# Reading the interface between a minibinder and a SiaC family protein

A serine stood out on the target, a SiaC family regulatory phosphoprotein from Cytophagales: two helices of the starting 90-residue minibinder converged on it, beside an aromatic patch rimmed with glutamates. All structures and effects on binding described here were computed rather than measured.

Target sequence: MKILYLEATQDTPKVMLNKKEGVFEISGRSILEDTESFYNPVMEWLEQYRQEPSPTTLFSFKFKYFNSSTSKIIYNIFDVLKDIPGIQVEWCYHKDDDDILEAGQEFEEELEMKFLYKEI

Starting binder: NNNRIVYSFRFLMFVIKILRQQFEMLKEEYKDVDSEEAKEMMEEFLKELEELENAEESPELQEQLDDLEEFYIEILRLLRKKQAEQQAQQ

Here is the predicted structure of the unmutated complex.
Amino acid sequence: MKILYLEATQDTPKVMLNKKEGVFEISGRSILEDTESFYNPVMEWLEQYRQEPSPTTLFSFKFKYFNSSTSKIIYNIFDVLKDIPGIQVEWCYHKDDDDILEAGQEFEEELEMKFLYKEI
Amino acid sequence: NNNRIVYSFRFLMFVIKILRQQFEMLKEEYKDVDSEEAKEMMEEFLKELEELENAEESPELQEQLDDLEEFYIEILRLLRKKQAEQQAQQ
């Protein structure tokens, strides 16, 4: 599979999806208005990946902030991930950022998944 | 429709919480936000409110949406006041 790398901007997160090296990360801010156009390549990559996934997948989410439209995209990402054998989601939050920690808990409960939480 | 995701009431309340935080942030920062950026944010807010109104018909959800609509109107008032003050200084 080709690597999907999107460099972070002030309004969009960094995306690094590399099957060969086993790196799966979305990090930064997601406050753009046209979230579907930005995340479509991510969704397409993940749909291809789940057809022949690695035996284990550690997927790291390191959001600093995200808007309401992004929350629905994140739900869709998790909906794809939850059916991947060997998936483990790592939800990262900064110390004292109760909102990001609570957001992870809301996704965990809504998708009936289990996350590893990592203070960063 | 098979393409529609049906969110739980709890998840819709979570989305509303995020949207309220966006309203609060703009209310706190509106004096410093560029006029065009603020307009784009308000257009997105209205779009999100409309999508939430269409997602579920419950009195509890509608009460939360009514509160957000009042908040939206308050922010519009603050932005219009800022614009009027800037024009008066020119």
């Amino acid at each position: 599979m080709k690597i999907l790398y999107l460099e972070a901007t002030q309004d969009t997160p960094k995306v690094m999806l590399n099957k060969k090296e086993g790196v799966f990360e979305i990090s930064g801010r997601s406050i753009l208005e046209d979230t579907e156009s930005f995340y479509n390549p991510v969704m397409e990559w993940l749909e291809q990946y789940r057809q022949e996934p690695s035996p284990t997948t550690l997927f790291s989410f390191k959001f600093k902030y995200f808007n309401s439209s992004t929350s629905k995209i994140i739900y869709n990402i998790f909906d794809v991930l939850k059916d991947i054998p060997g998936i483990q989601v790592e939800w990262c939050y900064h110390k004292d950022d109760d909102d990001i920690l609570e957001a992870g808990q809301e996704f965990e409960e809504e998708l009936e998944m289990k996350f590893l939480y990592k203070e960063i | 429709n098979n393409n529609r995701i049906v969110y739980s009431f709890r998840f819709l309340m979570f989305v509303i919480k995020i949207l309220r935080q966006q309203f609060e942030m703009l209310k706190e920062e509106y004096k410093d936000v560029d006029s065009e950026e603020a307009k784009e944010m308000m257009e997105e807010f209205l779009k999100e409110l409309e999508e939430l109104e269409n997602a579920e018909e419950s009195p509890e959800l509608q009460e939360q949406l009514d509160d957000l609509e009042e908040f939206y109107i308050e922010i519009l008032r603050l932005l219009r006041k800022k614009q009027a003050e800037q024009q008066a200084q020119q």

That serine was Ser68. The binder's first helix met it with Ile18, Leu19 and Gln22, and laid Phe11 and Phe14 on the aromatic patch. Each mutant was made from, and compared with, the best design so far, called the baseline.

## Phe11 to Val, Phe14 to Ile

Changing phenylalanine 11 to valine and phenylalanine 14 to isoleucine seemed to diminish predicted affinity sharply. No reliable complex emerged. The rings had flanked target Phe107, and smaller branched side chains probably could not cover the same surface.

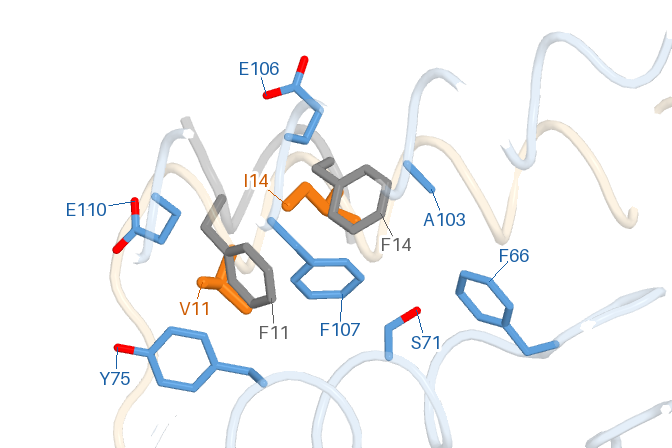
Phenylalanine 11 to valine and phenylalanine 14 to isoleucine near target Tyr75 and Phe107, with old side chains gray, new ones orange and target residues blue. Each close-up shows one of several predicted models, with close polar atoms joined by dashes; the text counts only contacts that most of the models share.

## Phe11 to Glu, Gln22 to His

Phenylalanine 11 to glutamate with glutamine 22 to histidine left a much weaker predicted binder. Its placement became uncertain. An acid replacing the ring beside target Glu110 may have been repelled, and histidine may have disrupted the hydrogen bonds to target Ser68.

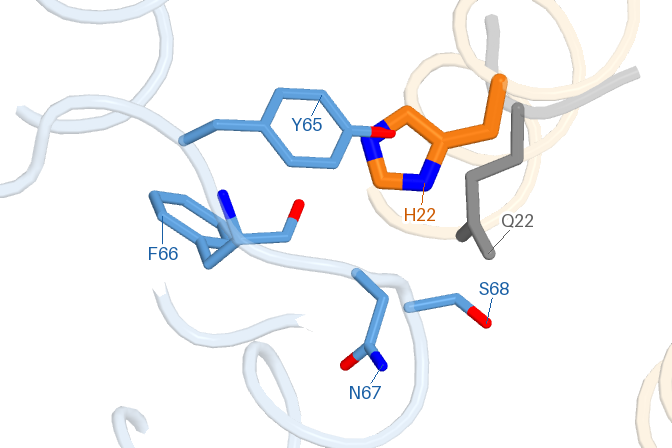
Glutamine 22 to histidine, overlaid on the baseline pose near target Asn67 and Ser68.

## Phe14 to Leu, Glu48 to Gly

This mutant changed phenylalanine 14 to leucine and glutamate 48 to glycine. Predicted binding declined steeply, with no convincing docking. Reduced packing against target Phe107, loss of the salt bridge to target Lys72, or a helix loosened by glycine could each have contributed.

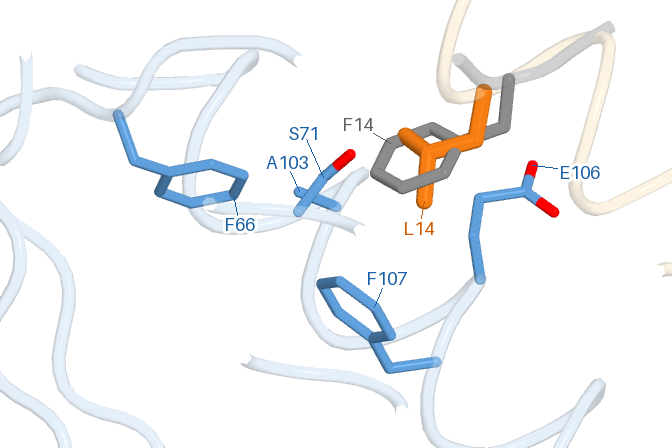
Phenylalanine 14 to leucine near target Phe66, Ala103 and Phe107.

## Ile5 to Thr, Gln21 to Lys

In a word, the prediction for isoleucine 5 to threonine with glutamine 21 to lysine was better. Threonine kept the contact with target Tyr75, while lysine turned a glancing approach to target Asp99 into a salt bridge. That bridge was the likelier cause, though untested alone. Both changes entered the baseline.

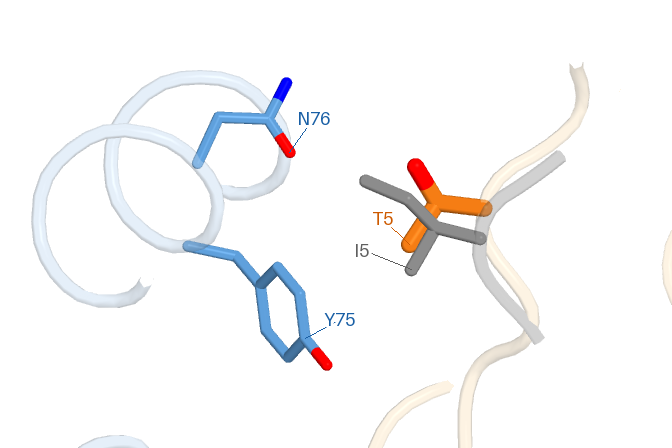
Isoleucine 5 to threonine near target Tyr75 and Asn76.

## Phe14 to Trp, Glu40 to His

When it came to phenylalanine 14 to tryptophan and glutamate 40 to histidine, modelled binding got worse. Tryptophan reached further, to target Phe66 and Ser71, and histidine removed a like charge near target Glu33. Both looked helpful, so the contacts did not explain the decline.

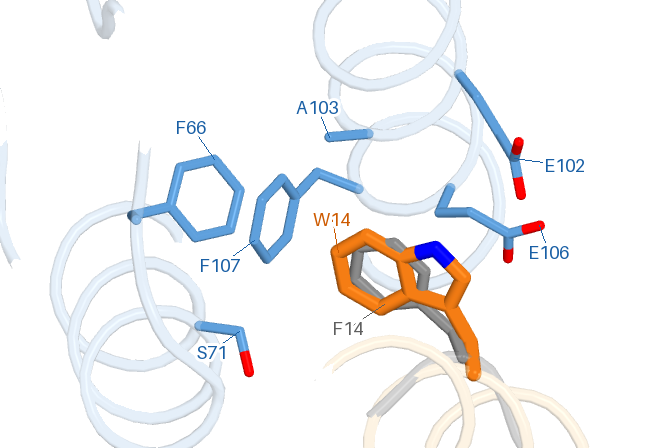
Phenylalanine 14 to tryptophan near target Phe66, Ser71 and Phe107.

## Val6 to Met, Phe11 to His

Valine 6 to methionine with phenylalanine 11 to histidine appeared to cut computed affinity severely. The binder could not be placed with confidence. Valine had only grazed target Tyr75, so I suspected histidine, a more polar ring, of suiting target Tyr75 and Phe107 poorly.

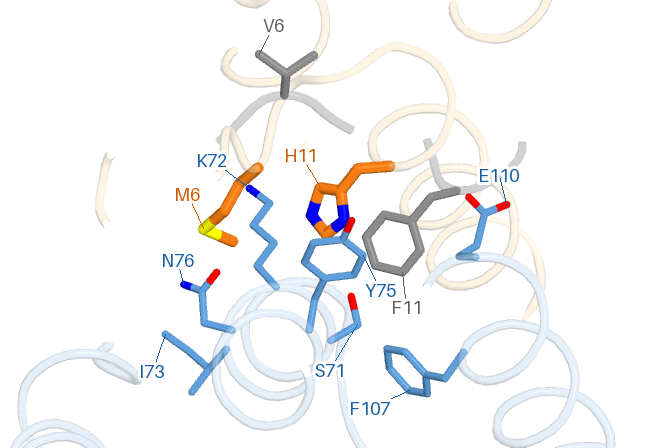
Valine 6 to methionine and phenylalanine 11 to histidine near target Tyr75 and Phe107.

## Lys81 to Glu, Ala88 to Gln

Lysine 81 to glutamate and alanine 88 to glutamine left a binder predicted to be about as good. Both sat late in the third helix, without lasting target contact before or after. Neither was kept.

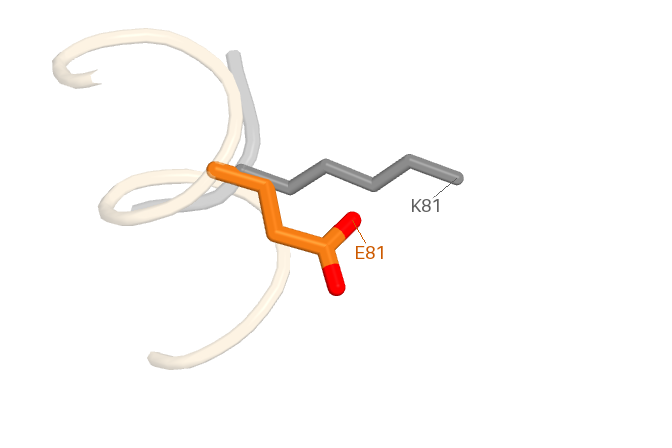
Lysine 81 to glutamate, with no target residue near enough to draw.

## Phe11 to Tyr, Ile18 to Leu

Here the changes were phenylalanine 11 to tyrosine and isoleucine 18 to leucine. The computed outcome was a large decline, with no dependable pose. The added hydroxyl may have fitted badly near target Phe107, or leucine's different branching may have spoiled packing along target Phe66, Asn67 and Ser68.

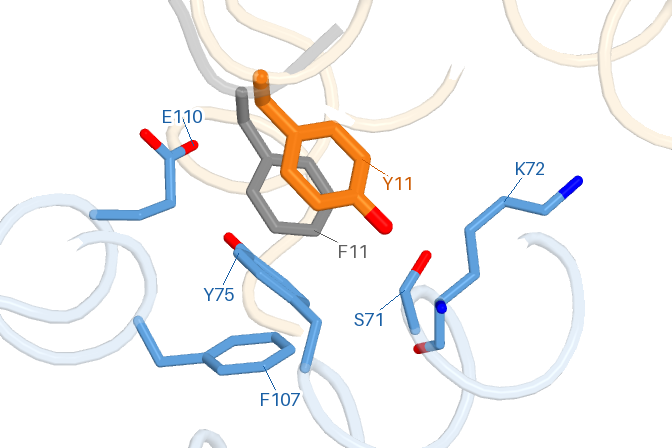
Phenylalanine 11 to tyrosine, overlaid on the baseline pose near target Tyr75 and Phe107.

## Arg10 to Asn, Leu19 to Tyr

For arginine 10 to asparagine with leucine 19 to tyrosine, the short verdict on predicted binding was far worse. The complex was too uncertain to read. Asparagine could not reproduce the salt bridges to target Glu106 and Glu109, and tyrosine perhaps crowded target Ser68.

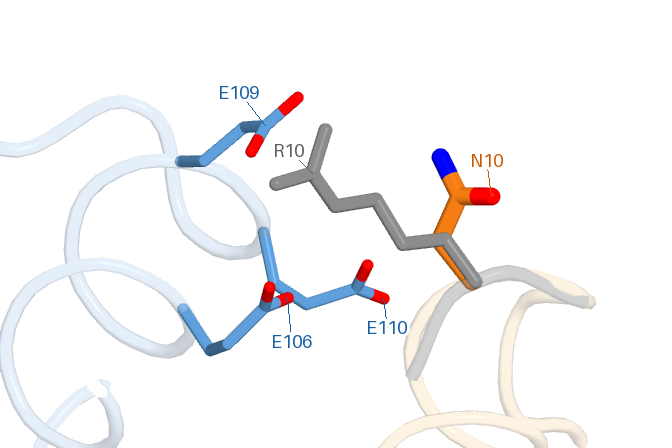
Arginine 10 to asparagine near target Glu106, Glu109 and Glu110.

## Thr5 to Ile, Gln22 to Asn

With threonine 5 to isoleucine and glutamine 22 to asparagine, predicted binding got better. The shorter amide hydrogen-bonded to target Tyr65 and the backbone of Phe66 and Ser68, suggesting a closer match to that stretch. The restored isoleucine now lay against target Asn76, and binder Val15 settled onto target Ser68, although binder Glu48 lost its hydrogen bond there. This became the baseline.

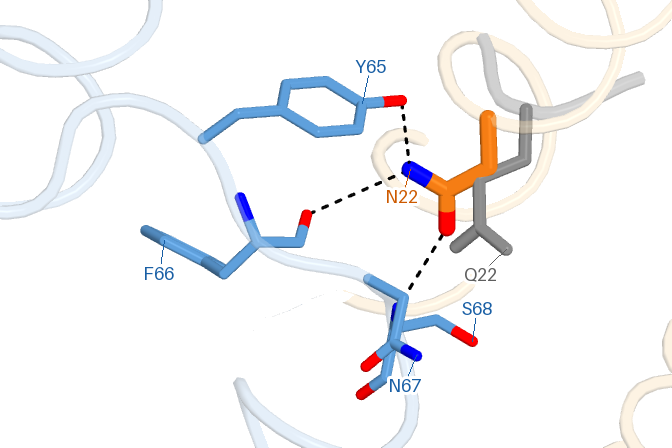
Glutamine 22 to asparagine near target Tyr65, Phe66 and Ser68.

## Val15 to Gln, Arg77 to Tyr

Valine 15 to glutamine with arginine 77 to tyrosine seemed to lower modelled affinity greatly. Glutamine only brushed target Ser68, where the compact valine had packed, and tyrosine gave up the third helix's salt bridge from position 77 to target Glu33. Either loss could have mattered.

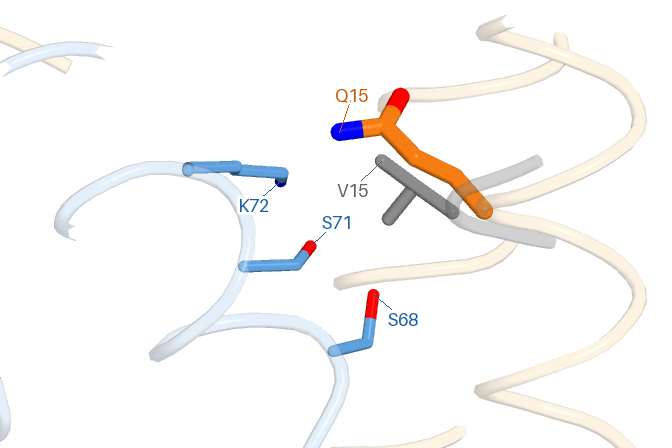
Valine 15 to glutamine near target Ser68, Ser71 and Lys72.

## Phe14 to Leu, Met25 to Asn

Phenylalanine 14 to leucine and methionine 25 to asparagine made for a far weaker predicted binder, without a trustworthy pose. Leucine had now featured in two steep declines, hinting that target Ala103 and Phe107 preferred a ring. However, methionine's packing against target Tyr65 was also at stake.

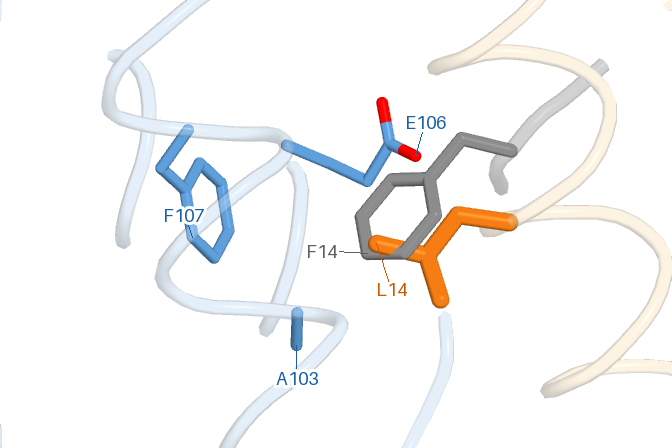
Phenylalanine 14 to leucine near target Ala103, Glu106 and Phe107.

## Leu19 to Met, Arg80 to Lys

Leucine 19 to methionine came with arginine 80 to lysine. Expected binding was essentially unchanged. Methionine preserved the packing against target Ser68, and lysine held the salt bridge to target Glu33 while losing the one to Asp11. The baseline stood.

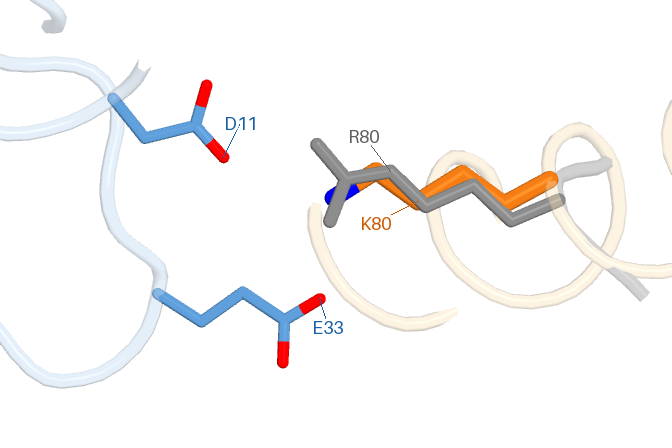
Arginine 80 to lysine near target Asp11 and Glu33.

## Lys21 to Glu, Glu69 to Gly

One word covered the prediction for lysine 21 to glutamate with glutamate 69 to glycine: neutral. Yet salt bridges to target Asp99 and Lys72 vanished, and the new glutamate faced other acids. A new bridge from binder Arg10 to target Glu110 may have compensated, but the contacts explained this poorly. Neither change was retained.

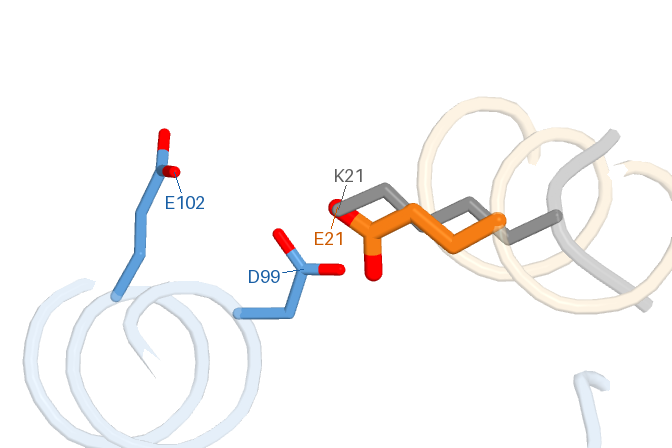
Lysine 21 to glutamate near target Asp99 and Glu102.

## Arg10 to Gly, Glu69 to Asp

As for arginine 10 to glycine with glutamate 69 to aspartate, computed binding got much worse, and no credible complex formed. Since binder position 69 had just tolerated glycine, I leaned toward position 10, where glycine removed the charge facing target Glu106 and Glu109 and may have frayed the helix.

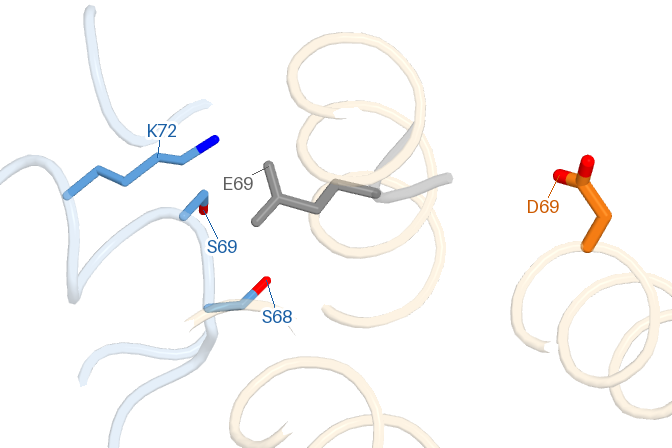
Glutamate 69 to aspartate, overlaid on the baseline pose near target Ser68 and Lys72.

## Asn22 to Gln, Met25 to Glu

Asparagine 22 to glutamine with methionine 25 to glutamate appeared to reduce predicted affinity heavily. The longer amide lost its hydrogen bonds to target Tyr65 and Phe66, while glutamate traded packing on that tyrosine for a hydrogen bond. Binder Val15 also slipped off target Ser68, suggesting a wider loss of fit.

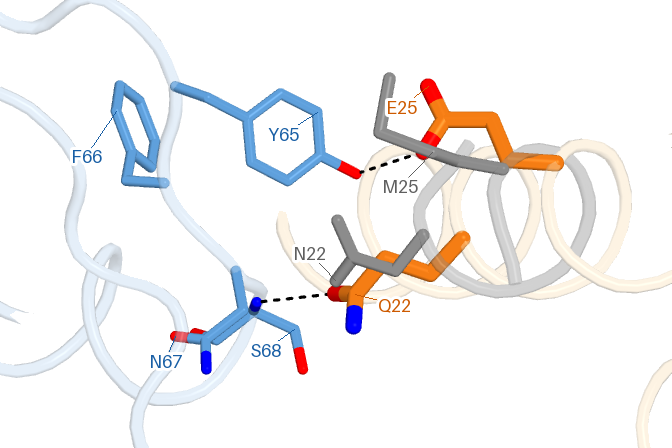
Asparagine 22 to glutamine and methionine 25 to glutamate near target Tyr65 and Ser68.

## Met42 to Gln, Ile73 to Asn

Methionine 42 to glutamine and isoleucine 73 to asparagine left a stronger predicted binder. Position 42 had no steady contact either way, while position 73 stayed against target Glu33, where an amide plausibly suited the charge better than a hydrocarbon. Binder Arg10 also gained a bridge to target Glu110, and binder Val15 reached target Lys72. Both changes were carried forward, their contributions unseparated.

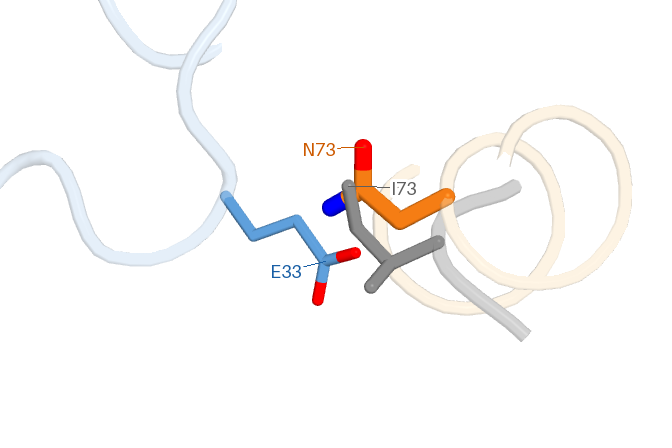
Isoleucine 73 to asparagine beside target Glu33.

## Glu69 to Gln, Arg80 to Lys

This mutant paired glutamate 69 to glutamine with arginine 80 to lysine. The modelled result was a decline in binding. Glutamine offered target Lys72 a hydrogen bond in place of a salt bridge, and lysine scarcely reached target Asp11. Both positions had tolerated changes earlier, so binder Arg10's lost bridge to target Glu110 may also have counted.

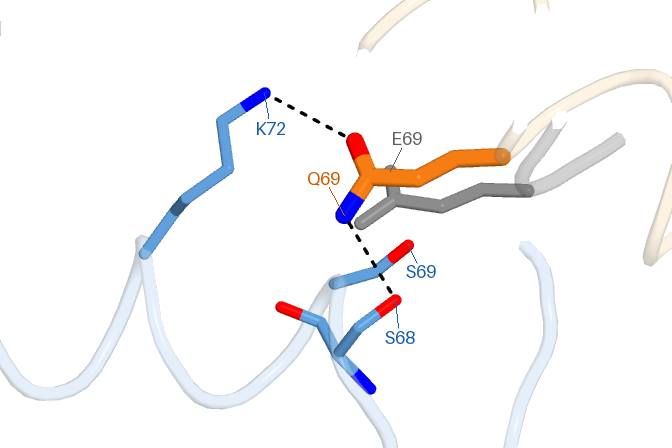
Glutamate 69 to glutamine near target Ser68, Ser69 and Lys72.

## Arg10 to His, Arg77 to Lys

When it came to arginine 10 to histidine and arginine 77 to lysine, predicted binding stayed about where it was. Lysine kept the bridge to target Glu33. Histidine exchanged arginine's salt bridges for a hydrogen bond to target Glu110, implying that those bridges were not indispensable. The baseline was unchanged.

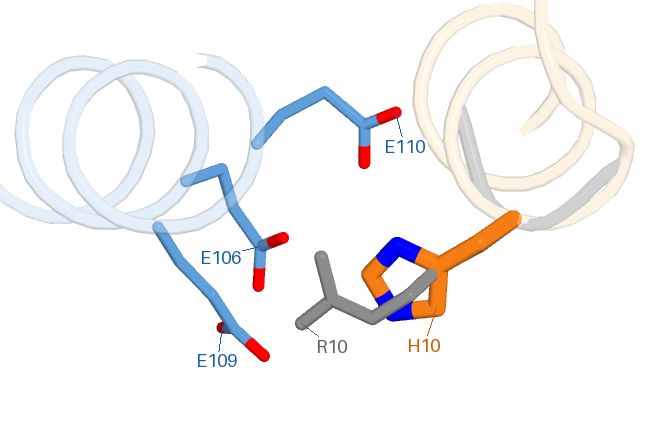
Arginine 10 to histidine near target Glu106, Glu109 and Glu110.

## What the target asked of a binder

The best design came from the mutant that added methionine 42 to glutamine and isoleucine 73 to asparagine. It also carried glutamine 21 to lysine and glutamine 22 to asparagine, and was predicted to bind far better than the start, with a confidently modelled interface.

Final binder: NNNRIVYSFRFLMFVIKILRKNFEMLKEEYKDVDSEEAKEMQEEFLKELEELENAEESPELQEQLDDLEEFYNEILRLLRKKQAEQQAQQ

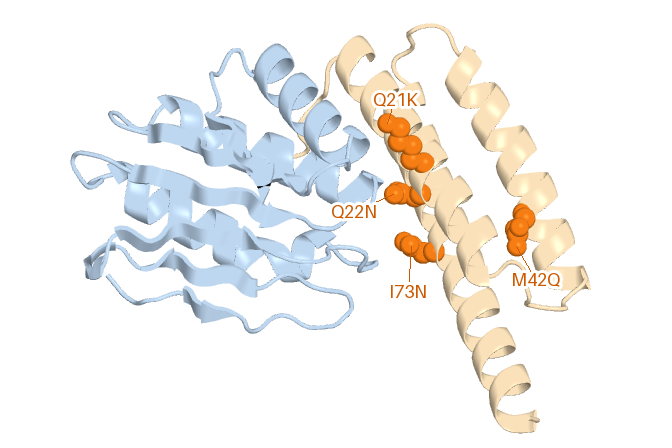
The final complex, with the target pale blue, the binder pale orange and side chains differing from the start as orange spheres.

The predictions favored phenylalanines at binder positions 11 and 14, covering target Tyr75, Ala103 and Phe107. Around target Ser68 they favored aliphatic side chains at binder positions 15, 18 and 19, with asparagine at 22 bonding to the target backbone and methionine at 25 against target Tyr65.

The edges were more forgiving. The favored binder set Arg10 and Lys21 against the target's acidic helix, Glu69 against target Lys72, and polar Asn73 and basic Arg77 against target Glu33, although several of those charges could be exchanged in particular pairings.

Because changes always came in pairs, these preferences remained inferences. The predictions argued most consistently against replacing either phenylalanine, even with another aromatic. They also disfavored mutants with polar residues at binder positions 15 or 25, tyrosine at 19 or 77, and glycine or asparagine at 10.